User: The target is an AraC-type DNA-binding protein from Eubacteriales, possibly just one domain of it: MIYQNEFLVNHHELYTLIYNGNLKTALLVFAEHCNQLEQVSLQQIRLYLSSLNHGIYNYILINEMISLHDCCVKNDQLLLQCSSTNFHTIGKTILINYSNCKEYLIEKHENEHIKKAIIYIHNHLGDTLSLQSVCEAINLNHCYLCDLFKREVHMTFSEYVLQQRINLAKQLLRTTNLSMTFIAMRCGFNTVSYFSTCFKKVEGVTPSSIKRG
The starting design is a 66-residue minibinder: GVLEMYHRVNRDGAEADAALHRYKKLQRRRRRGEGVDPREFREARAEFFRLRRRWKRDFDRFQAAL

Here is the predicted structure of the unmutated complex.
């Protein structure tokens, strides 16, 4: 009973290894599972492999918002041929098929690139920020990042930066006694006048209406 | 049982995938400059994340039963 629960929990490790690009380790972990699978029925082996296939598919879908439906269907078709003599090969093929999926590799890289851009932006809201300066800082092509940002963030770089600067300003207005001039400068605005105009456009109210104390 | 929990997790995943497809379709339309109701866009996104939370709960229950 406890042994079987530990065996099924080891499924989850395979999901995370594939998700993180660690095919070599995933194949080693699967080889260890195969020693246990040799001791169970073919029905249980097929359930394990089906659960592995759908587990990886669901894990990537939920965590990266990437649908690998075609890969999942392809692997389900492989499982129709599963036997007591070939289940090692089928399991390895499932792992390899997810690890080598071009659509996944491309989209995962894009997700990582946008995360890097967002982290850099948030750490430099008080500084001069341009798409060019972000691209230089994270070593990406300007046109590539521009297009990626629009696709994944659903607004322009300038719109995103403005919204984040206003969010920071709201936090400072509510939690500090800093002057309007200091808050504007801290959030990367050149003048209090422009800050106030942008704040009202984004929030619908003036900065002074939010400031406590 | 465990088998019913497994099937529930898979149904949750299929629903989340369908919701993600609708959400991404609206995203592509917005990028192309086509008119997309902002409320419809927010609702599609909220539906996906609601289904993702449900999947996470059911997945955790399935793992705990193993």
């Amino acid at each position: 009973m406890i042994y079987q629960n530990e065996f099924l929990v080891n499924h989850h490790e395979l999901y995370t290894l594939i998700y993180n690009g660690n095919l070599k380790t995933a194949l080693l972990v699967f080889a260890e599972h195969c020693n246990q699978l040799e001791q169970v029925s073919l029905q249980q082996i097929r359930l394990y492999l089906s659960s592995l296939n759908h587990g990886i598919y669901n894990y990537i879908l939920i965590n990266e918002m990437i649908s690998l439906h075609d890969c999942c269907v392809k692997n389900d078709q492989l499982l129709l041929q599963c036997s007591s003599t070939n289940f090692h090969t089928i399991g390895k093929t499932i792992l390899i098929n997810y690890s080598n999926c071009k659509e996944y590799l491309i989209e995962k890289h894009e997700n990582e690139h946008i995360k890097k851009a967002i982290i850099y932006i948030h750490n430099h809201l008080g500084d001069t920020l341009s798409l060019q300066s972000v691209c230089e800082a994270i070593n990406l092509n300007h046109c590539y990042l521009c297009d990626l940002f629009k696709r994944e963030v659903h607004m322009t770089f300038s719109e995103y930066v403005l919204q984040q600067r206003i969010n920071l300003a709201k936090q400072l207005l509510r939690t500090t006694n800093l002057s309007m001039t200091f808050i504007a400068m801290r959030c990367g605005f050149n003048t209090v006048s422009y800050f106030s105009t942008c704040f009202k456009k984004v929030e619908g109210v003036t900065p002074s209406s939010i400031k406590r104390g | 049982g465990v088998l019913e929990m497994y099937h529930r997790v898979n149904r949750d995943g299929a629903e989340a995938d369908a919701a993600l497809h609708r959400y991404k379709k609206l995203q592509r339309r917005r990028r192309r400059g086509e008119g997309v109701d902002p409320r419809e866009f927010r609702e599609a996104r909220a539906e996906f994340f609601r289904l993702r939370r449900r999947w996470k709960r059911d997945f955790d229950r399935f793992q705990a039963a193993l």
How does it sit on the target?

Advisor: It has two helices, and the model finds no reliable placement for them. Every structure and binding outcome here is a prediction, with no experimental measurement behind it. Each variant is compared with the reference, the best design so far.

User: Take R52→N/L66→I, in the binder's second helix and at its tail, neither with known contacts. Which way does predicted binding move?

Advisor: Downward: it deteriorates. The variant also lacks a reliable placement, so contacts offer no explanation.

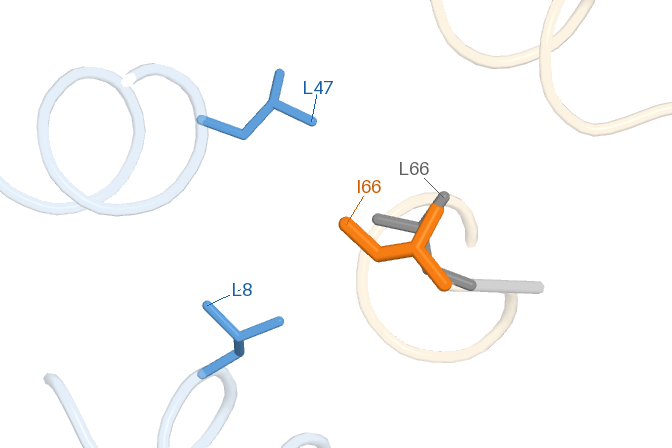
L66→I near target L8 and L47, with the old side chain gray, the new one orange and target residues blue. In every panel, a dashed line is a polar contact in that particular model; only those that persist from model to model count as bonds in the text.

User: Say we put in A16→D/F59→M, one in each helix, again without known contacts. Gain, loss or no real change?

Advisor: A predicted loss. The binder remains unsettled and the cause is unclear, so the start stays the reference.

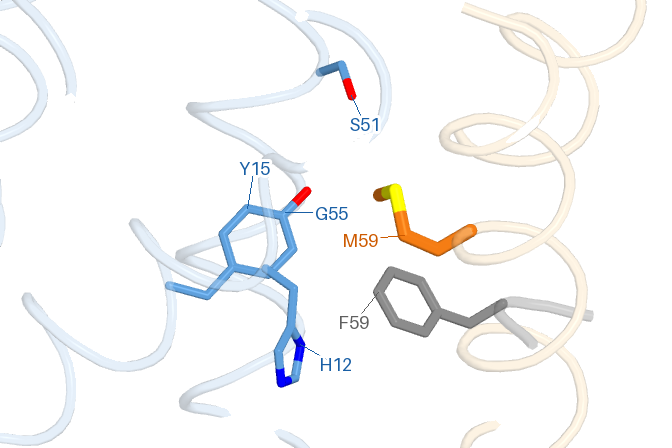
F59→M with target H12, Y15, S51 and G55.

User: Can F41→I/K56→R, at two second-helix positions with no established partners, be regarded as beneficial?

Advisor: Yes, the predicted benefit is large, and this becomes the reference. The binder now settles on the target. Its R56 hydrogen-bonds to target N63, while I41 makes no lasting contact. Arginine's several hydrogen-bond donors may help, but neither substitution is tested alone.

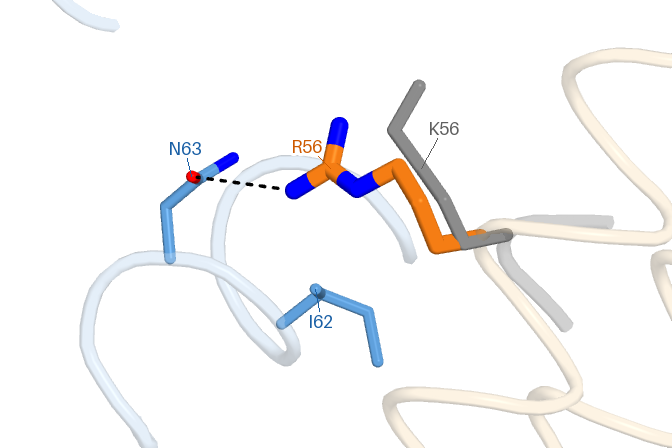
K56→R with target I62 and N63.

User: In the binder's first helix, D17 hydrogen-bonds to target Y57 and S67 and lies against Y57 and L61, while L20 rests on target M65. Would D17→E/L20→Y hurt its grip?

Advisor: Yes, predicted binding weakens greatly. E17 keeps the packing but loses both hydrogen bonds. Y20 reaches target L61, M65 and S67 and bonds to the M65 backbone. The pose shifts, costing binder Y6 its bond to target S50. The longer acid and bulkier ring may fit poorly despite the added contacts.

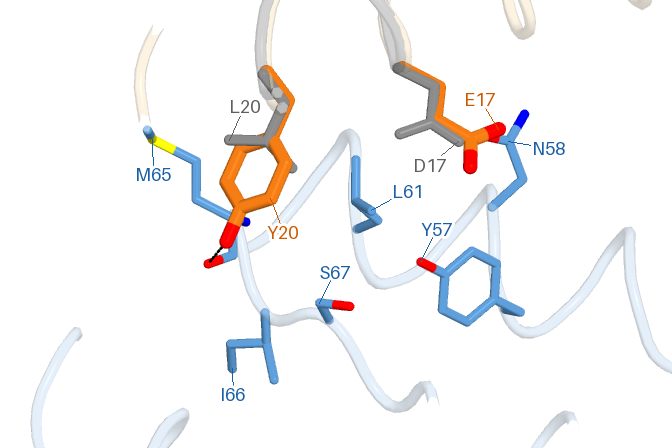
D17→E/L20→Y with target Y57, L61, M65 and S67.

User: L20→F/L66→M changes that leucine on target M65 and the tail residue, which has no stable partner. In which direction does binding go?

Advisor: Sharply downward in the prediction, with no reliable placement left. Position 20 may lack room for a ring, though M66 could contribute.

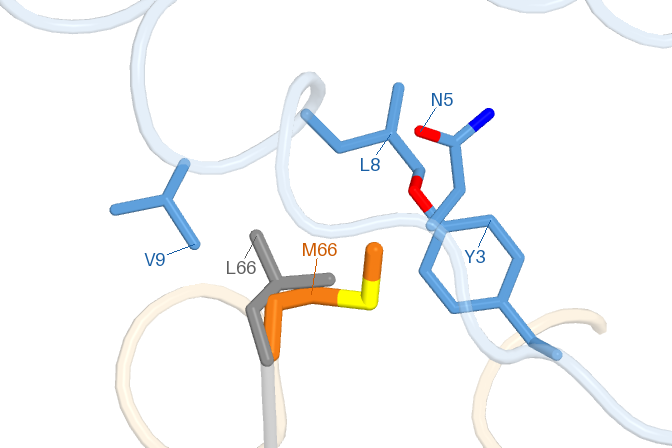
L66→M, overlaid on the reference pose, near target Y3, N5, L8 and V9.

User: Binder Y23 touches target M65 and H154, hydrogen-bonding to the latter, and binder F59 leans on target Y15. Is Y23→S/F59→I a gain, a loss or neither?

Advisor: A large predicted loss. The binder no longer finds a dependable position. Removing an aromatic ring from each helix at once plausibly takes away too much packing surface.

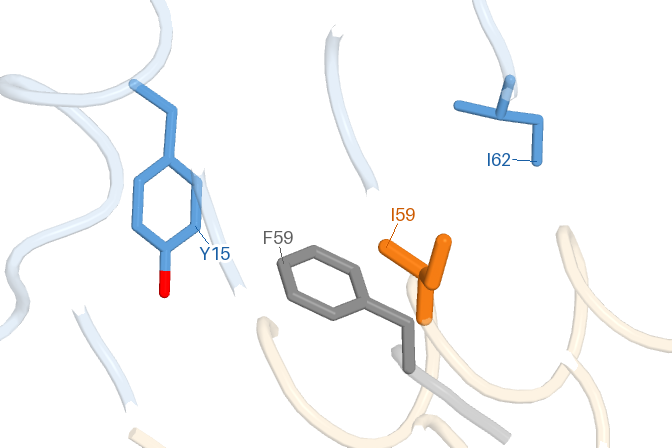
F59→I with target Y15 and I62.

User: Binder Q63 grazes target H12, and L66 has no lasting contact. Is Q63→L/L66→P beneficial?

Advisor: No, it is predicted to be highly detrimental. L63 packs against target H12 and P66 finds no partner, so these contacts don't explain the drop. Proline might constrain the end of the helix unfavorably.

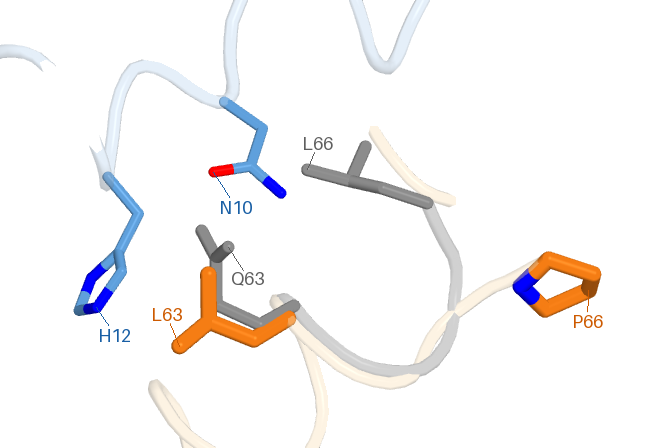
Q63→L/L66→P with target N10 and H12.

User: In the second helix, R45 has no regular partner, while R52 lies against target I62 and hydrogen-bonds to its backbone. Would R45→L/R52→K weaken the hold?

Advisor: No, predicted binding holds steady, and the reference stays. K52 keeps both interactions, suggesting that either long, basic side chain serves. L45 only brushes target M65.

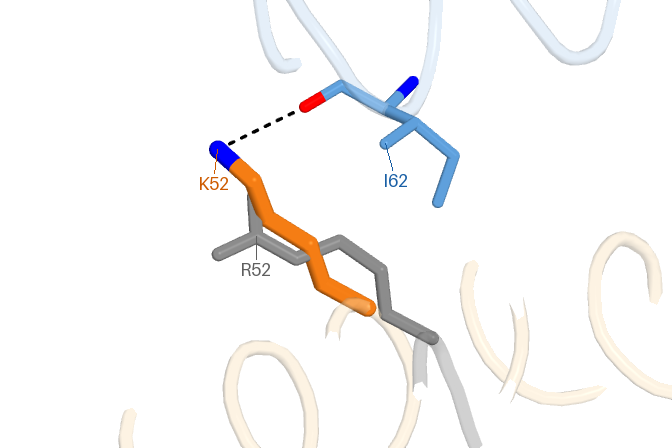
R52→K with target I62.

User: L20→N/R31→F replaces first-helix residues resting on target M65 and R151, respectively. Which way does binding shift?

Advisor: Predicted binding deteriorates steeply, and the placement becomes unreliable. Polar asparagine is probably a poor partner for methionine, although the effect of F31 cannot be separated out.

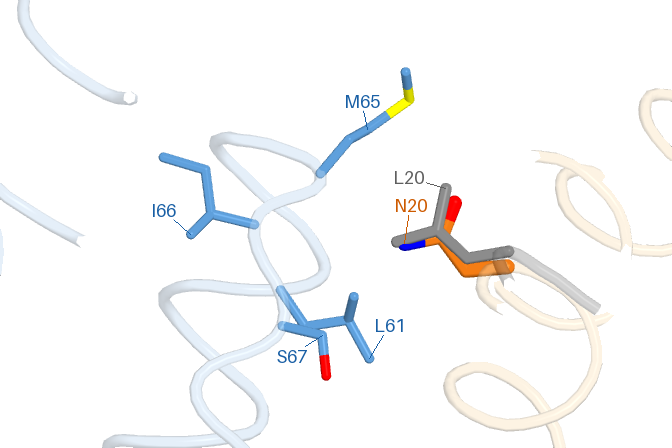
L20→N with target L61, M65, I66 and S67.

User: Suppose we make K25→F/Q63→V. Binder K25 has no consistent contact, and Q63 skims target H12. Gain, loss or no real change?

Advisor: A predicted gain, making this the reference. V63 packs against target H12, perhaps because a compact nonpolar group suits the ring's face, while F25 finds no partner. The pose also shifts, bringing binder V2 onto target E6, and binder L3 and Y6 onto target V9, so the credit is uncertain.

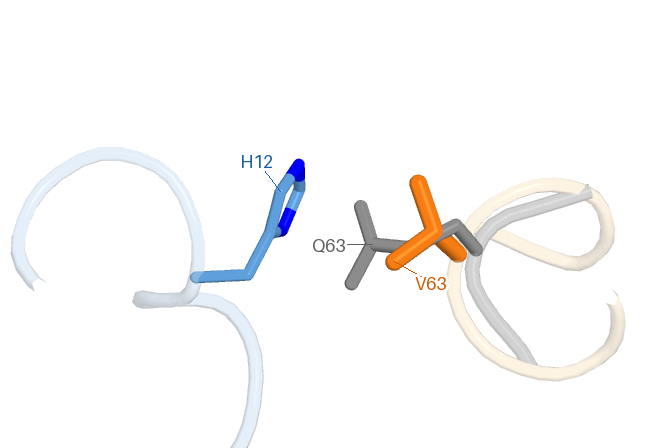
Q63→V with target H12.

User: Binder R22 has no steady partner, and W55, in the second helix, sits on target Y59 and I62. Does R22→A/W55→L count as beneficial?

Advisor: Yes, it is predicted to help, and it becomes the reference. L55 nestles against target L61 and I62, while A22 stays out of contact. The pose moves again, putting binder V2 and Y6 on target F7 and binder L3 on target L47. Leucine may fit that aliphatic patch better than tryptophan, though alanine could also stabilize the first helix.

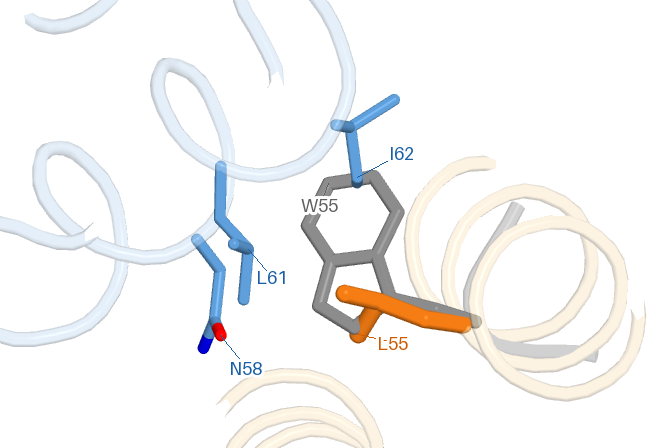
W55→L with target N58, L61 and I62.

User: Binder K24 now forms a salt bridge with target E107, and R56 rests on target I62. Would K24→R/R56→N hurt?

Advisor: No, binding is expected to stay level, so neither is kept. R24 trades the salt bridge for a hydrogen bond to the target M65 backbone, and N56 still touches I62. Neither the bridge nor arginine at 56 appears essential here.

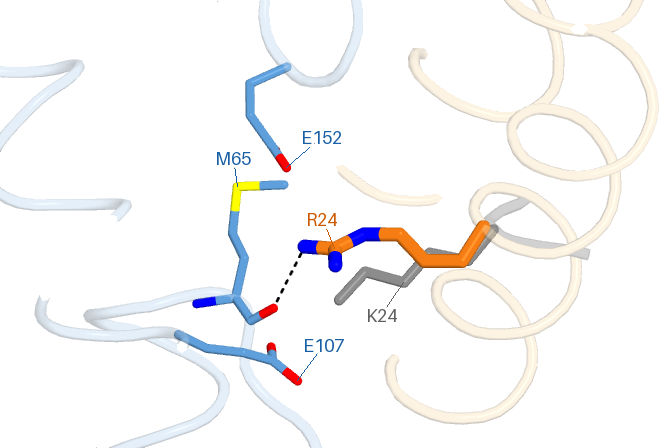
K24→R with target M65, E107 and E152.

User: In the first helix, N10 lies against target H54, and Y23 just reaches target H154. What direction does N10→L/Y23→F take?

Advisor: No directional change is predicted, and the reference stands. L10 keeps the H54 contact and F23 packs against H154. The tyrosine hydroxyl seems dispensable at this stage.

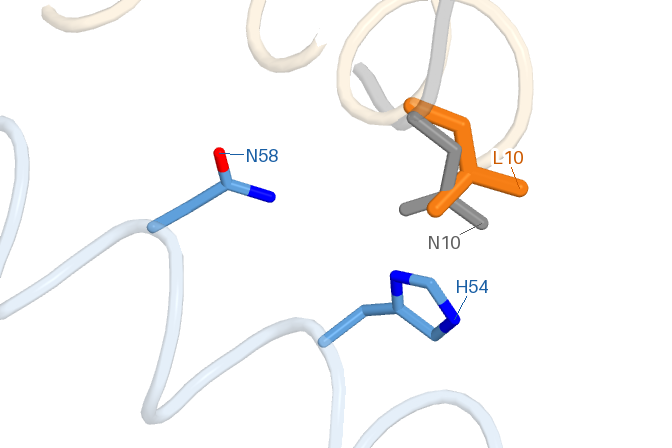
N10→L with target H54 and N58.

User: Say we introduce L55→F/V63→Q, where the leucine touches target L61 and I62 and the valine target H12. Gain, loss or neither?

Advisor: A predicted loss. F55 adds target N58 to its contacts, but Q63 only skims target H12 and Y15. Binder F59 loses target G55, and binder L66 loses target H11. Both substitutions move back toward the earlier chemistry, which supports compact nonpolar residues here without showing which matters more.

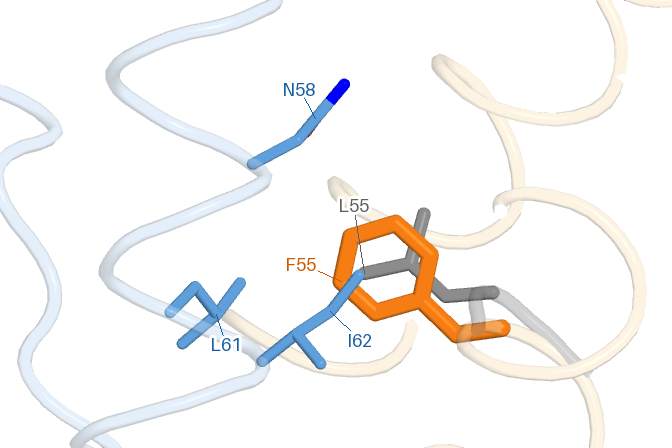
L55→F with target N58, L61 and I62.

User: Binder F49 rests on target M65. Binder L66 now touches target F7, N10 and H11, and its backbone bonds to target N5. Is F49→I/L66→F an advantage?

Advisor: No, it is predicted to be inconsequential and is not kept. I49 loses M65, while F66 keeps the packing without the hydrogen bond. Binder Q27 gains a bond to the target R151 backbone, which may compensate.

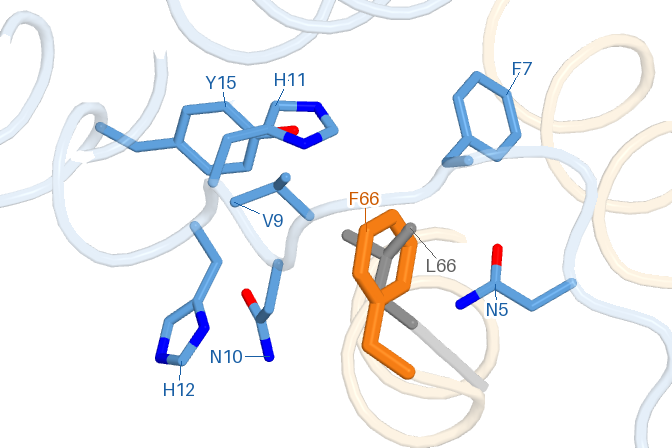
L66→F with target N5, F7, N10 and H11.

User: Binder V9 brushes target N58, and binder F59 spans target Y15, G55, N58, Y59 and I62. Would V9→Y/F59→L loosen the grip?

Advisor: No, modelled binding holds steady, leaving the reference unchanged. L59 keeps only target Y59 and I62, but Y9 packs against N58, and binder N10 gains hydrogen bonds to target H54 and N58. Gains on the first helix may offset losses on the second.

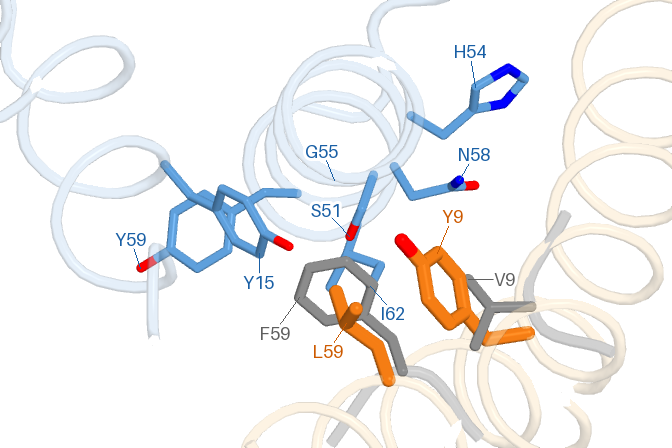
V9→Y/F59→L with target Y15, H54, N58, Y59 and I62.

User: L55→H/F62→I changes the leucine on target L61 and I62 and the phenylalanine on target F7. Which way does binding go?

Advisor: Far downward in the prediction, and no dependable pose remains. A polar histidine on an aliphatic patch and the loss of an aromatic pairing are both plausible causes.

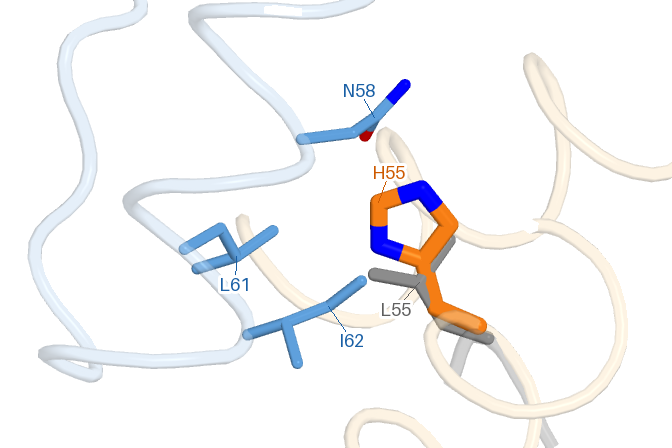
L55→H, overlaid on the reference pose, with target N58, L61 and I62.

User: Binder G13 lightly touches target Y57, N58 and L61. Binder D17 lies against Y57 and hydrogen-bonds to it and to target S67. Is G13→M/D17→M a gain, a loss or no real change?

Advisor: A predicted loss. M13 packs against target H54, Y57 and N58, and M17 against target Y57 and H69, but both aspartate hydrogen bonds disappear. Extra nonpolar contact apparently fails to replace them, or M13 may crowd the interface.

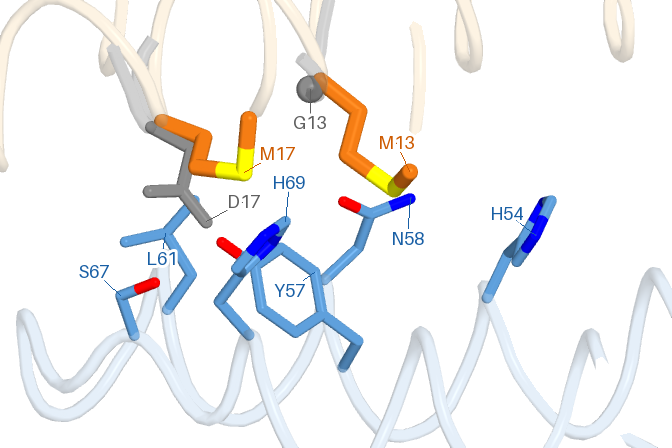
G13→M/D17→M with target H54, Y57, N58, S67 and H69.

User: Which design comes out best overall?

Advisor: The one carrying R22→A/K25→F/F41→I/W55→L/K56→R/Q63→V: GVLEMYHRVNRDGAEADAALHAYKFLQRRRRRGEGVDPREIREARAEFFRLRRRLRRDFDRFVAAL
It is predicted to bind far better than the start, with a confidently modelled interface.

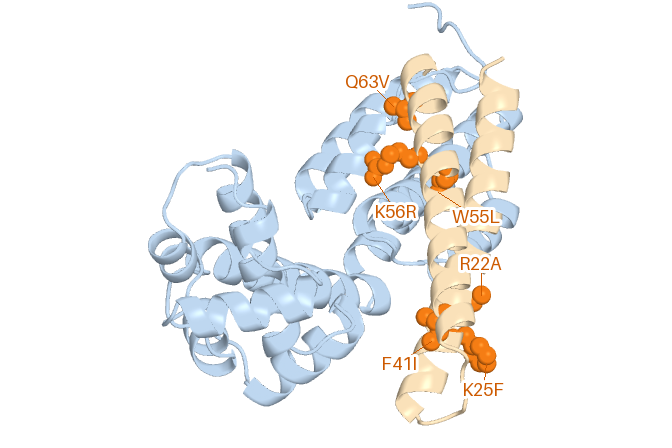
The final complex, with the target pale blue, the binder pale orange and side chains that differ from the start as orange spheres.

User: What does this target want from a binder?

Advisor: The predictions favor two helices covering the target's nonpolar L61, I62 and M65, with leucines at binder 20 and 55. Nearby, short, acidic binder D17 hydrogen-bonds to target Y57 and S67, and a long basic residue at binder 52 reaches the target I62 backbone.

Toward the binder's termini, the favored design sets Y6 against target F7, L47, S50 and S51, F62 against target F7, and compact V63 against target H12. Binder F59 covers a broad patch that includes target Y15, though leucine is tolerated there alongside Y9. Leucine or phenylalanine serves at binder 66, and binder 10, 24 and 56 also allow some variation.

Since substitutions come in pairs, individual blame is tentative. Still, the predictions argue against aromatic or polar residues at binder 20 and 55, replacing D17, a proline at the tail, and removing the rings at 23 and 59 together. They favor a close fit over simply adding contacts.